# A nanobody against 2-hydroxychromene-2-carboxylate isomerase

The starting design was a 119-residue nanobody (VHH) that sat across a helix and the adjoining loop of its target, 2-hydroxychromene-2-carboxylate isomerase from Pseudomonadota. All structures and binding changes described here were computed, not observed in an experiment.

Target sequence: MPAKTLEFIFDLVSPNAYLAWWPMKDMLARTGATLEITPVLLGGMHKLTGNAPPMIRDADVKGKVEYGFLEMRRFVAKHGLDRFALPQPFPFPTMTLQRMLLAVEGAERIALAEHLLVAIFERGLDVTDPAALGADLAAGGFDAAALAEAAQDPAIKQRLADNTAAAVERGAFGIPTWFVGSEMFFGKERLGQIEDELAG

Starting nanobody: EVQLVESGGGVVQPGGSLRLSCAASGFWFGMFAMSWVRQAPGKGPEWVSWISLIGRRTFYADSVKGRFTISRDNSKNTLYLQMNSLRPEDTALYYCASDRHGRRYFDSSSQGTLVTVSS

The two are predicted to dock like this:
Amino acid sequence: MPAKTLEFIFDLVSPNAYLAWWPMKDMLARTGATLEITPVLLGGMHKLTGNAPPMIRDADVKGKVEYGFLEMRRFVAKHGLDRFALPQPFPFPTMTLQRMLLAVEGAERIALAEHLLVAIFERGLDVTDPAALGADLAAGGFDAAALAEAAQDPAIKQRLADNTAAAVERGAFGIPTWFVGSEMFFGKERLGQIEDELAG
Amino acid sequence: EVQLVESGGGVVQPGGSLRLSCAASGFWFGMFAMSWVRQAPGKGPEWVSWISLIGRRTFYADSVKGRFTISRDNSKNTLYLQMNSLRPEDTALYYCASDRHGRRYFDSSSQGTLVTVSS
């Protein structure tokens, strides 16, 4: 049977995108599925849907934010993700980085996404420092100058906005979100259901 | 308001032990890696130890390896440093920090806890 495509609605700002990334790679290897990354802006999705970061959305429900962090630590323990930590500052702006992802395609986009997830959530890269970002990208084998130039391209800016609006029209309201064809899955806890869909 | 409040320091003879605590509040302690840092009189800050979110990875400065043990209890929002076989060179003001380089990114102003190792 032909391999199915897993579409990942993606913003580097999401710690849950980092956490899901690693068991997702294992799942892709088991199923033979092809990964496609669709860069969006989580902040734009929140504006379009009325959603907010969990720390804001859940602040008035005693215990819920704390339980969310406990659950994330359990996920870290289960999957051996001991290099993970929130960077400082958190949250951080990703518009330029998401545009850089749009400047590349296929395997190169996947490699850039993984590189930046590691740089941010394992090494604590301050993405607001252009010199540090450029050096880190170059160390990863990426053309930092070309990526920075592409991030200023009006066509790429419009593509990011269009991707964000289109994801919301398809039903997405947060990150991580995946599609297998028309089937939407939200949250890192859904990887088992996604694997079932990819296998069927 | 973010607070990091150190305790457990004191005066101890060479070869002695102390256990330091860092009580955290006002931020998501369990979502950050944590460090101990010390500053001896007249010297700059020196990183001592680091611990990952859930405590399974730790690193130590060469000067303290084998003598100090960092740990954390995320249910109590508390970081610990067990210091054994103390030496006069360990005399310093000890404080906890929220990154590997000893930086505090939070609006907190604890002064740390003083450890004095002398006869």

Residues are numbered sequentially along each chain, without an antibody numbering scheme.

Binder W28 and M31 lay on a hydrophobic surface formed by target M55, F69, M72, F84 and L86, and a backbone hydrogen bond joined M31 to target L86. Binder L53 rested on target F84, while binder I54 leaned against the helix. Binder R56 and R57 both met target D82 in the loop. Farther along, target Q88 was approached by binder F32, S98 and Y105. Each design below was made by swapping binder residues in the running best, initially this one.

## The loop from target D82 to Q88

Carrying R56V+R57H, the binder was predicted to be far weaker than the starting design, which stayed the running best. R56 had formed a salt bridge with target D82 and a hydrogen bond to the backbone of target A77, while R57 had lain against target D82 and R83. The variant could not be placed reliably, so its contacts were unknown. Losing positive charge beside the aspartate was a plausible cause.

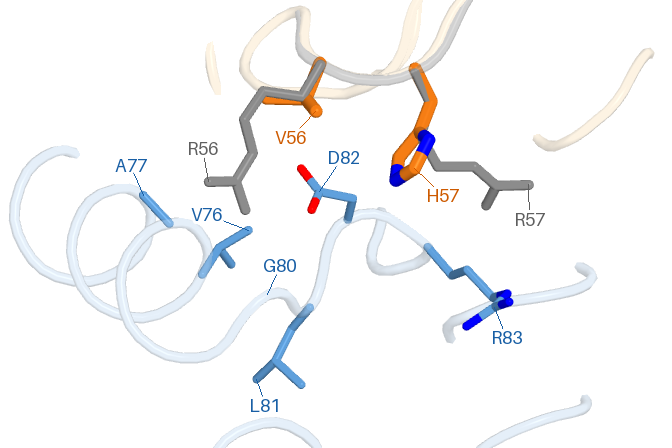
R56V+R57H laid onto the earlier design's pose near target A77, D82 and R83, with old side chains gray, new ones orange and target residues blue. Here and below, any dashes link polar atoms that lie close in one sampled model; the discussion ignores those that don't recur across predictions.

The F32Y variant, modelled in complex with the target, was seemingly a stronger binder and became the running best. Tyrosine kept the ring contacts with target L86 and Q88 and added a hydrogen bond to Q88. Elsewhere, binder R100 gained hydrogen bonds to the backbones of target R83 and E122. Either change may have helped, since both added polar contacts while the aromatic packing survived.

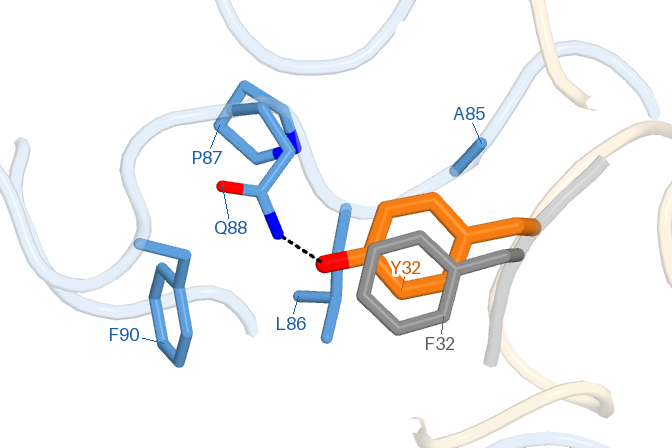
F32Y beside target L86, P87 and Q88.

The Y105P variant was predicted to bind about as well as the running best and was not kept. Y105 had rested on target P87 and Q88 and hydrogen-bonded to the backbone of target G124, whereas proline only grazed Q88. Binder S98 gained a hydrogen bond to that glutamine as binder Y32 lost its own. The contacts of Y105 apparently mattered little, or were compensated.

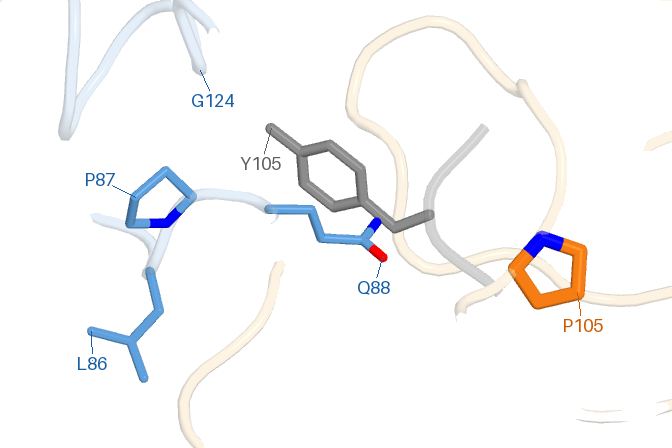
Y105P beside target P87, Q88 and G124.

The W28Q+Y105R variant bound worse, by prediction, and was set aside. The broad indole of W28 had covered target M55, F69 and F90, but glutamine reached only F69. Arginine at binder position 105 kept contact with target Q88 alone. Since proline had been tolerated there, uncovering the hydrophobic surface seemed the likelier cause, although the swaps were not separated.

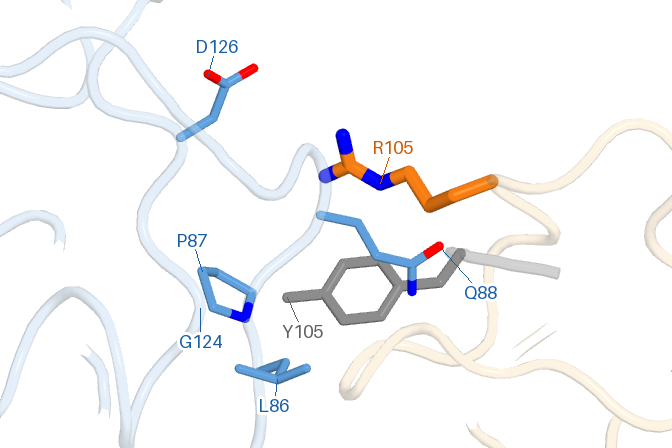
The Y105R swap near target P87, Q88, G124 and D126.

Carrying A33I+D99N, the binder was expected to be stronger, and both swaps entered the running best. A33 had scarcely reached target A85, and the larger isoleucine settled against it. D99 had lacked a steady partner, whereas asparagine hydrogen-bonded to target Q88. Binder S98 also gained a bond to Q88 as binder Y32 lost one, and binder R100 gave up some contacts. Fuller packing, the neutral amide or both could have supplied the gain.

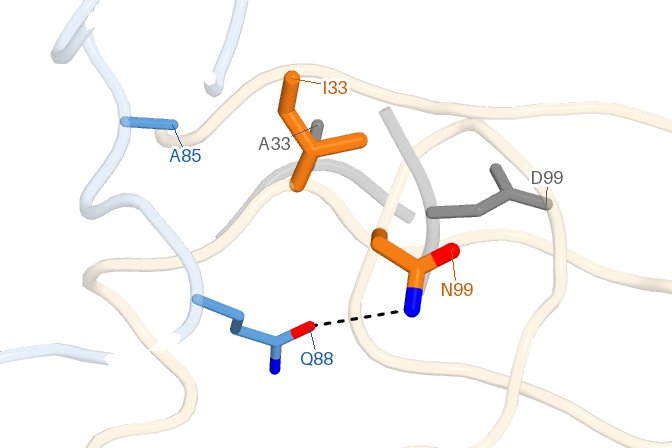
A33I+D99N with target A85 and Q88.

Modelled with the target, the Y32Q+I33Y variant appeared to be a far weaker binder and was dropped. Y32 had lain against target L86 and Q88, and I33 against target A85. No dependable arrangement emerged for the new design. Removing a ring at one position while adding a bulky one next door may have spoiled the fit along the loop.

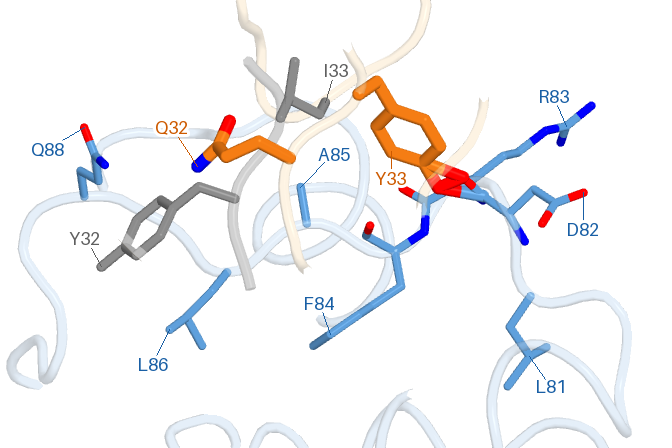
Y32Q+I33Y with target R83, F84, A85, L86 and Q88.

## Where the target helix meets the loop

The R56S variant was computed to bind worse, so the running best kept its arginine. Serine still hydrogen-bonded to target D82, but it lost the salt bridge, the packing and the bond to the backbone of target A77. This single swap suggested that polarity alone was insufficient. Arginine offered both a charge to pair with the carboxylate and the length to reach the helix.

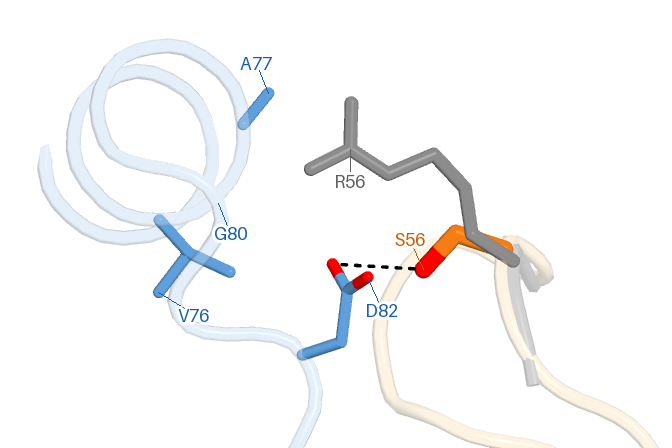
R56S near target A77, G80 and D82.

The L53I variant bound better, according to the prediction, and became the running best. Leucine and isoleucine both lay against target F84 and A85, so the contacts did not explain the gain. Isoleucine branches closer to the backbone, which may have given a snugger fit or steadied the binder's loop.

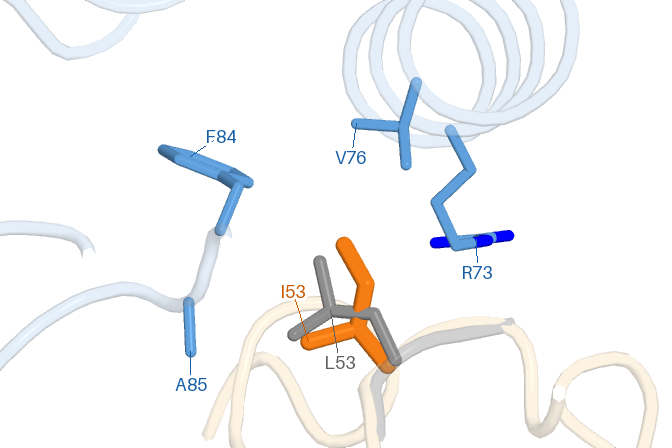
L53I among target R73, V76, F84 and A85.

Carrying I54A+S98E, the binder was predicted to be far weaker, and neither swap was retained. I54 had spanned target R73, V76 and A77, while alanine merely brushed R73. Glutamate at binder position 98 kept the backbone hydrogen bond to target Q88 but lost the side-chain one, and binder N99 lost its bond there too. Both the helix packing and the polar network had thinned, and either could have accounted for the decline.

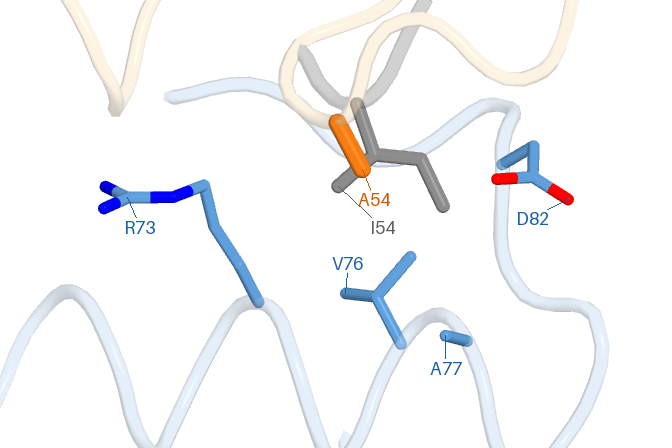
The I54A swap beside target R73, V76, A77 and D82.

The G30D+R56Y variant, as modelled, seemed a far weaker binder and went no further. G30 had made only glancing contact with target R73, and R56 had linked target A77 and D82. The variant's placement was too uncertain to read. Tyrosine could not have reproduced the salt bridge, and replacing glycine may have strained the binder's loop, even with an acid near a target arginine.

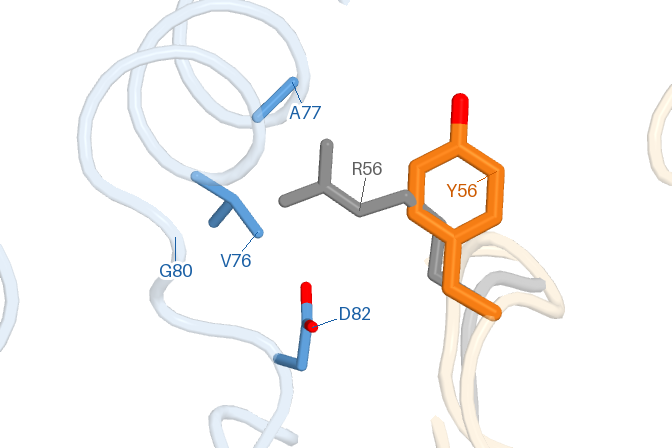
The R56Y swap with target V76, A77, G80 and D82.

The I53M variant was predicted to bind worse, leaving isoleucine in place. The longer methionine kept contact with target F84 and reached target R73 and V76, but left A85. Touching more of the helix thus brought no net benefit. Together with the leucine comparison, this suggested a site sensitive to shape as well as hydrophobicity, where a flexible chain may also have cost more to immobilize.

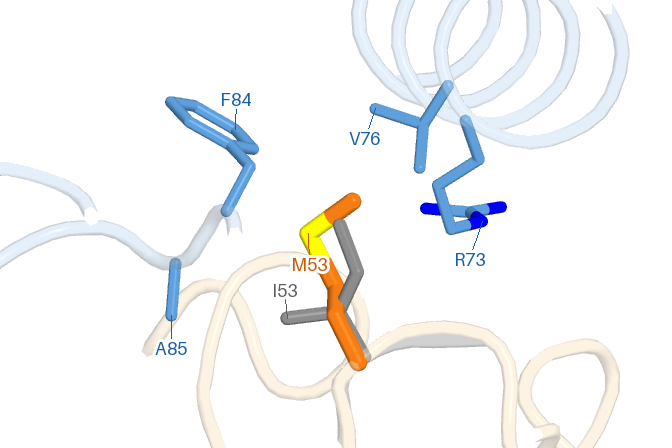
I53M among target R73, V76, F84 and A85.

## The hydrophobic surface and the flanks of the loop

The W28M+I33Y variant bound worse in the computed comparison and was not carried forward. Methionine retained the tryptophan's partners, target M55, F69 and F90, and added L86. Tyrosine kept contact with target A85 and reached target R83, hydrogen-bonding to its backbone, while binder R100 lost its bond to target E122. The contacts offered no clear explanation, though a slender chain may have been a poor substitute for a flat indole. Because I33Y allowed a defined complex here, it was probably not the sole cause of the uncertain placement of Y32Q+I33Y.

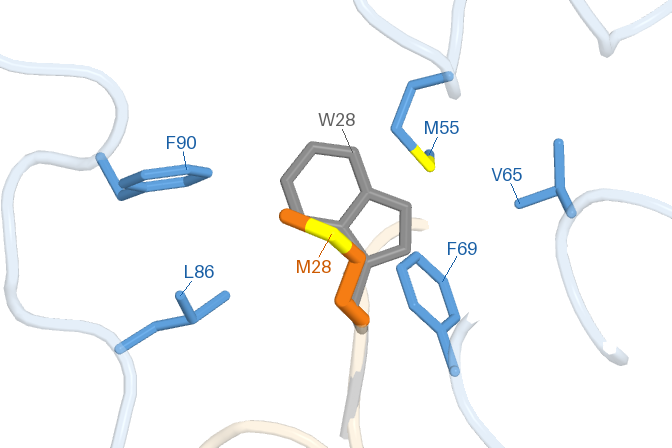
The W28M swap among target M55, V65, F69, L86 and F90.

Carrying Y105A, the binder was expected to be about as strong as the running best, which stayed unchanged. Tyrosine had leaned on target Q88, and alanine hardly met it. Binder N74 also lost contact with target R73, and binder N99 its hydrogen bond to target Q88. As with proline, the ring appeared dispensable, and so did those other contacts in this setting.

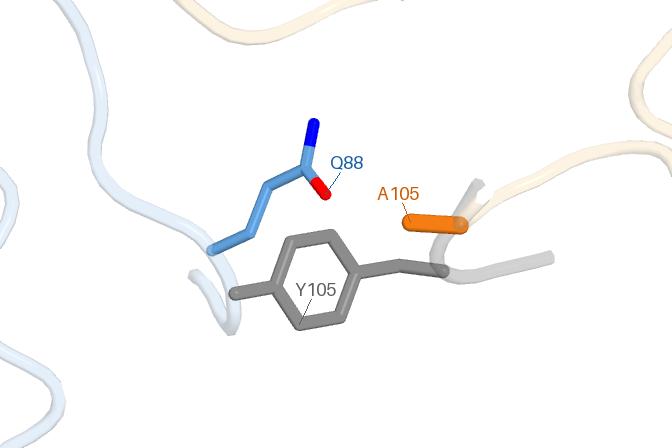
Y105A beside target Q88.

The S52L+Y105F variant, modelled on the target, looked far weaker as a binder and was set aside. Phenylalanine preserved the contact with target Q88. S52 had only skimmed target D82, but leucine pressed against it, and binder R56 and R57 both lost their packing there. R57 also parted from target R83. Given the tolerance of binder position 105, crowding around the aspartate was the more likely cause.

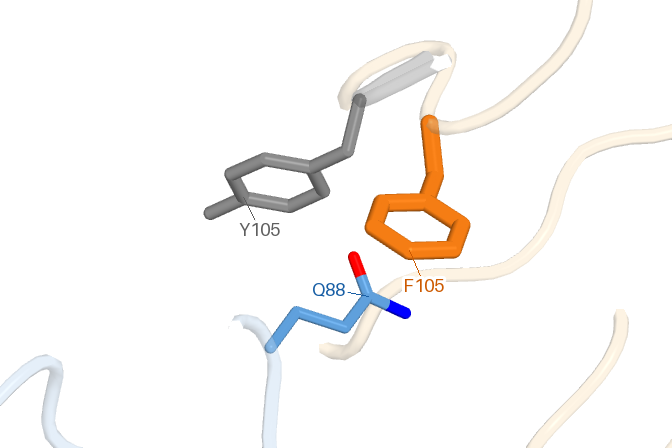
The Y105F swap beside target Q88.

The R57Y+R100L variant was predicted to bind far worse, and both arginines stayed. R57 had lain against target D82 and R83, and R100 had hydrogen-bonded to the backbone of target E122. No trustworthy complex was obtained. Any relief of the repulsion between binder R57 and target R83 was apparently outweighed, perhaps by lost attraction to D82 or by the inability of a leucine side chain to donate a hydrogen bond.

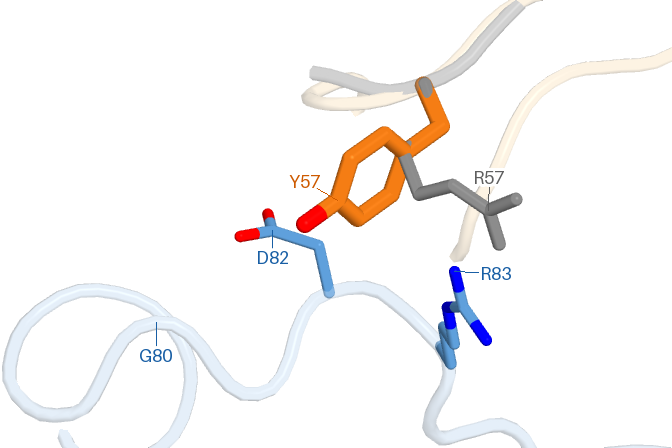
The R57Y swap laid onto the earlier design's pose near target G80, D82 and R83.

The R56M+S98N variant bound far worse, by prediction, and was discarded. Methionine still touched target D82 but made neither the salt bridge nor the bond to target A77. Asparagine preserved the serine's hydrogen bonds to target Q88, although binder N99 lost its own, and binder W28 and N74 slipped from target F90 and R73, respectively. The result agreed with R56S in pointing to the arginine's charged tip, but S98N may have added to the loss.

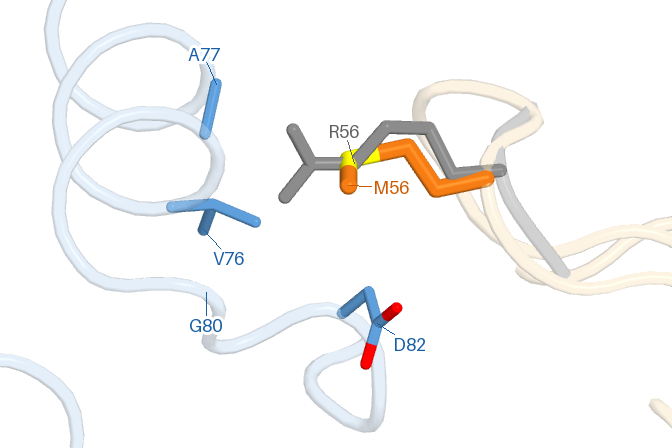
The R56M swap near target V76, A77, G80 and D82.

Carrying Y105L, the binder was predicted to be much the same in strength as the running best, which kept its tyrosine. Leucine rested on target Q88 as the ring had done. Like proline and alanine before it, it suggested that this position made few demands on size or aromatic character.

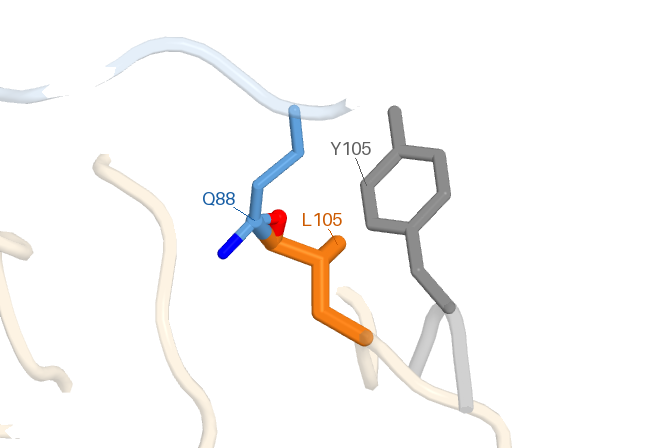
Y105L beside target Q88.

## The interface as a whole

The best design overall carried F32Y+A33I+L53I+D99N. It was predicted to bind far better than the start, and its interface was modelled with confidence.

Final nanobody: EVQLVESGGGVVQPGGSLRLSCAASGFWFGMYIMSWVRQAPGKGPEWVSWISIIGRRTFYADSVKGRFTISRDNSKNTLYLQMNSLRPEDTALYYCASNRHGRRYFDSSSQGTLVTVSS

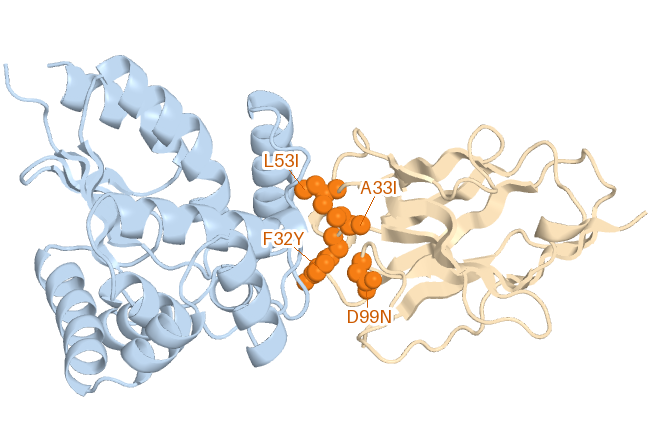
The final complex, with the target pale blue, the binder pale orange and the side chains of F32Y+A33I+L53I+D99N as orange spheres.

The predictions favored broad hydrophobic cover with closely fitted side chains beside it. Binder W28 covered target M55, F69 and F90, next to binder M31, which held the backbone of target L86 and was never varied. Isoleucine was preferred to leucine or methionine at binder position 53, and tyrosine to phenylalanine at 32. Support for binder W28, for I33 on target A85 and for I54 on the helix came only from paired swaps.

Among the polar contacts, the clearest preference was for arginine at binder position 56, bridging target D82 and the backbone of A77. Every design that replaced it fared worse. Paired swaps also supported, less directly, binder R57 and R100, and the neutral hydrogen-bonding binder residues S98 and N99 beside target Q88. Binder position 105 accepted proline, alanine or leucine with little predicted change. The predictions weighed against stripping positive charge from around target D82 and, more tentatively, against crowding it from binder position 52, shrinking binder W28 or I54, or placing an acid next to target Q88.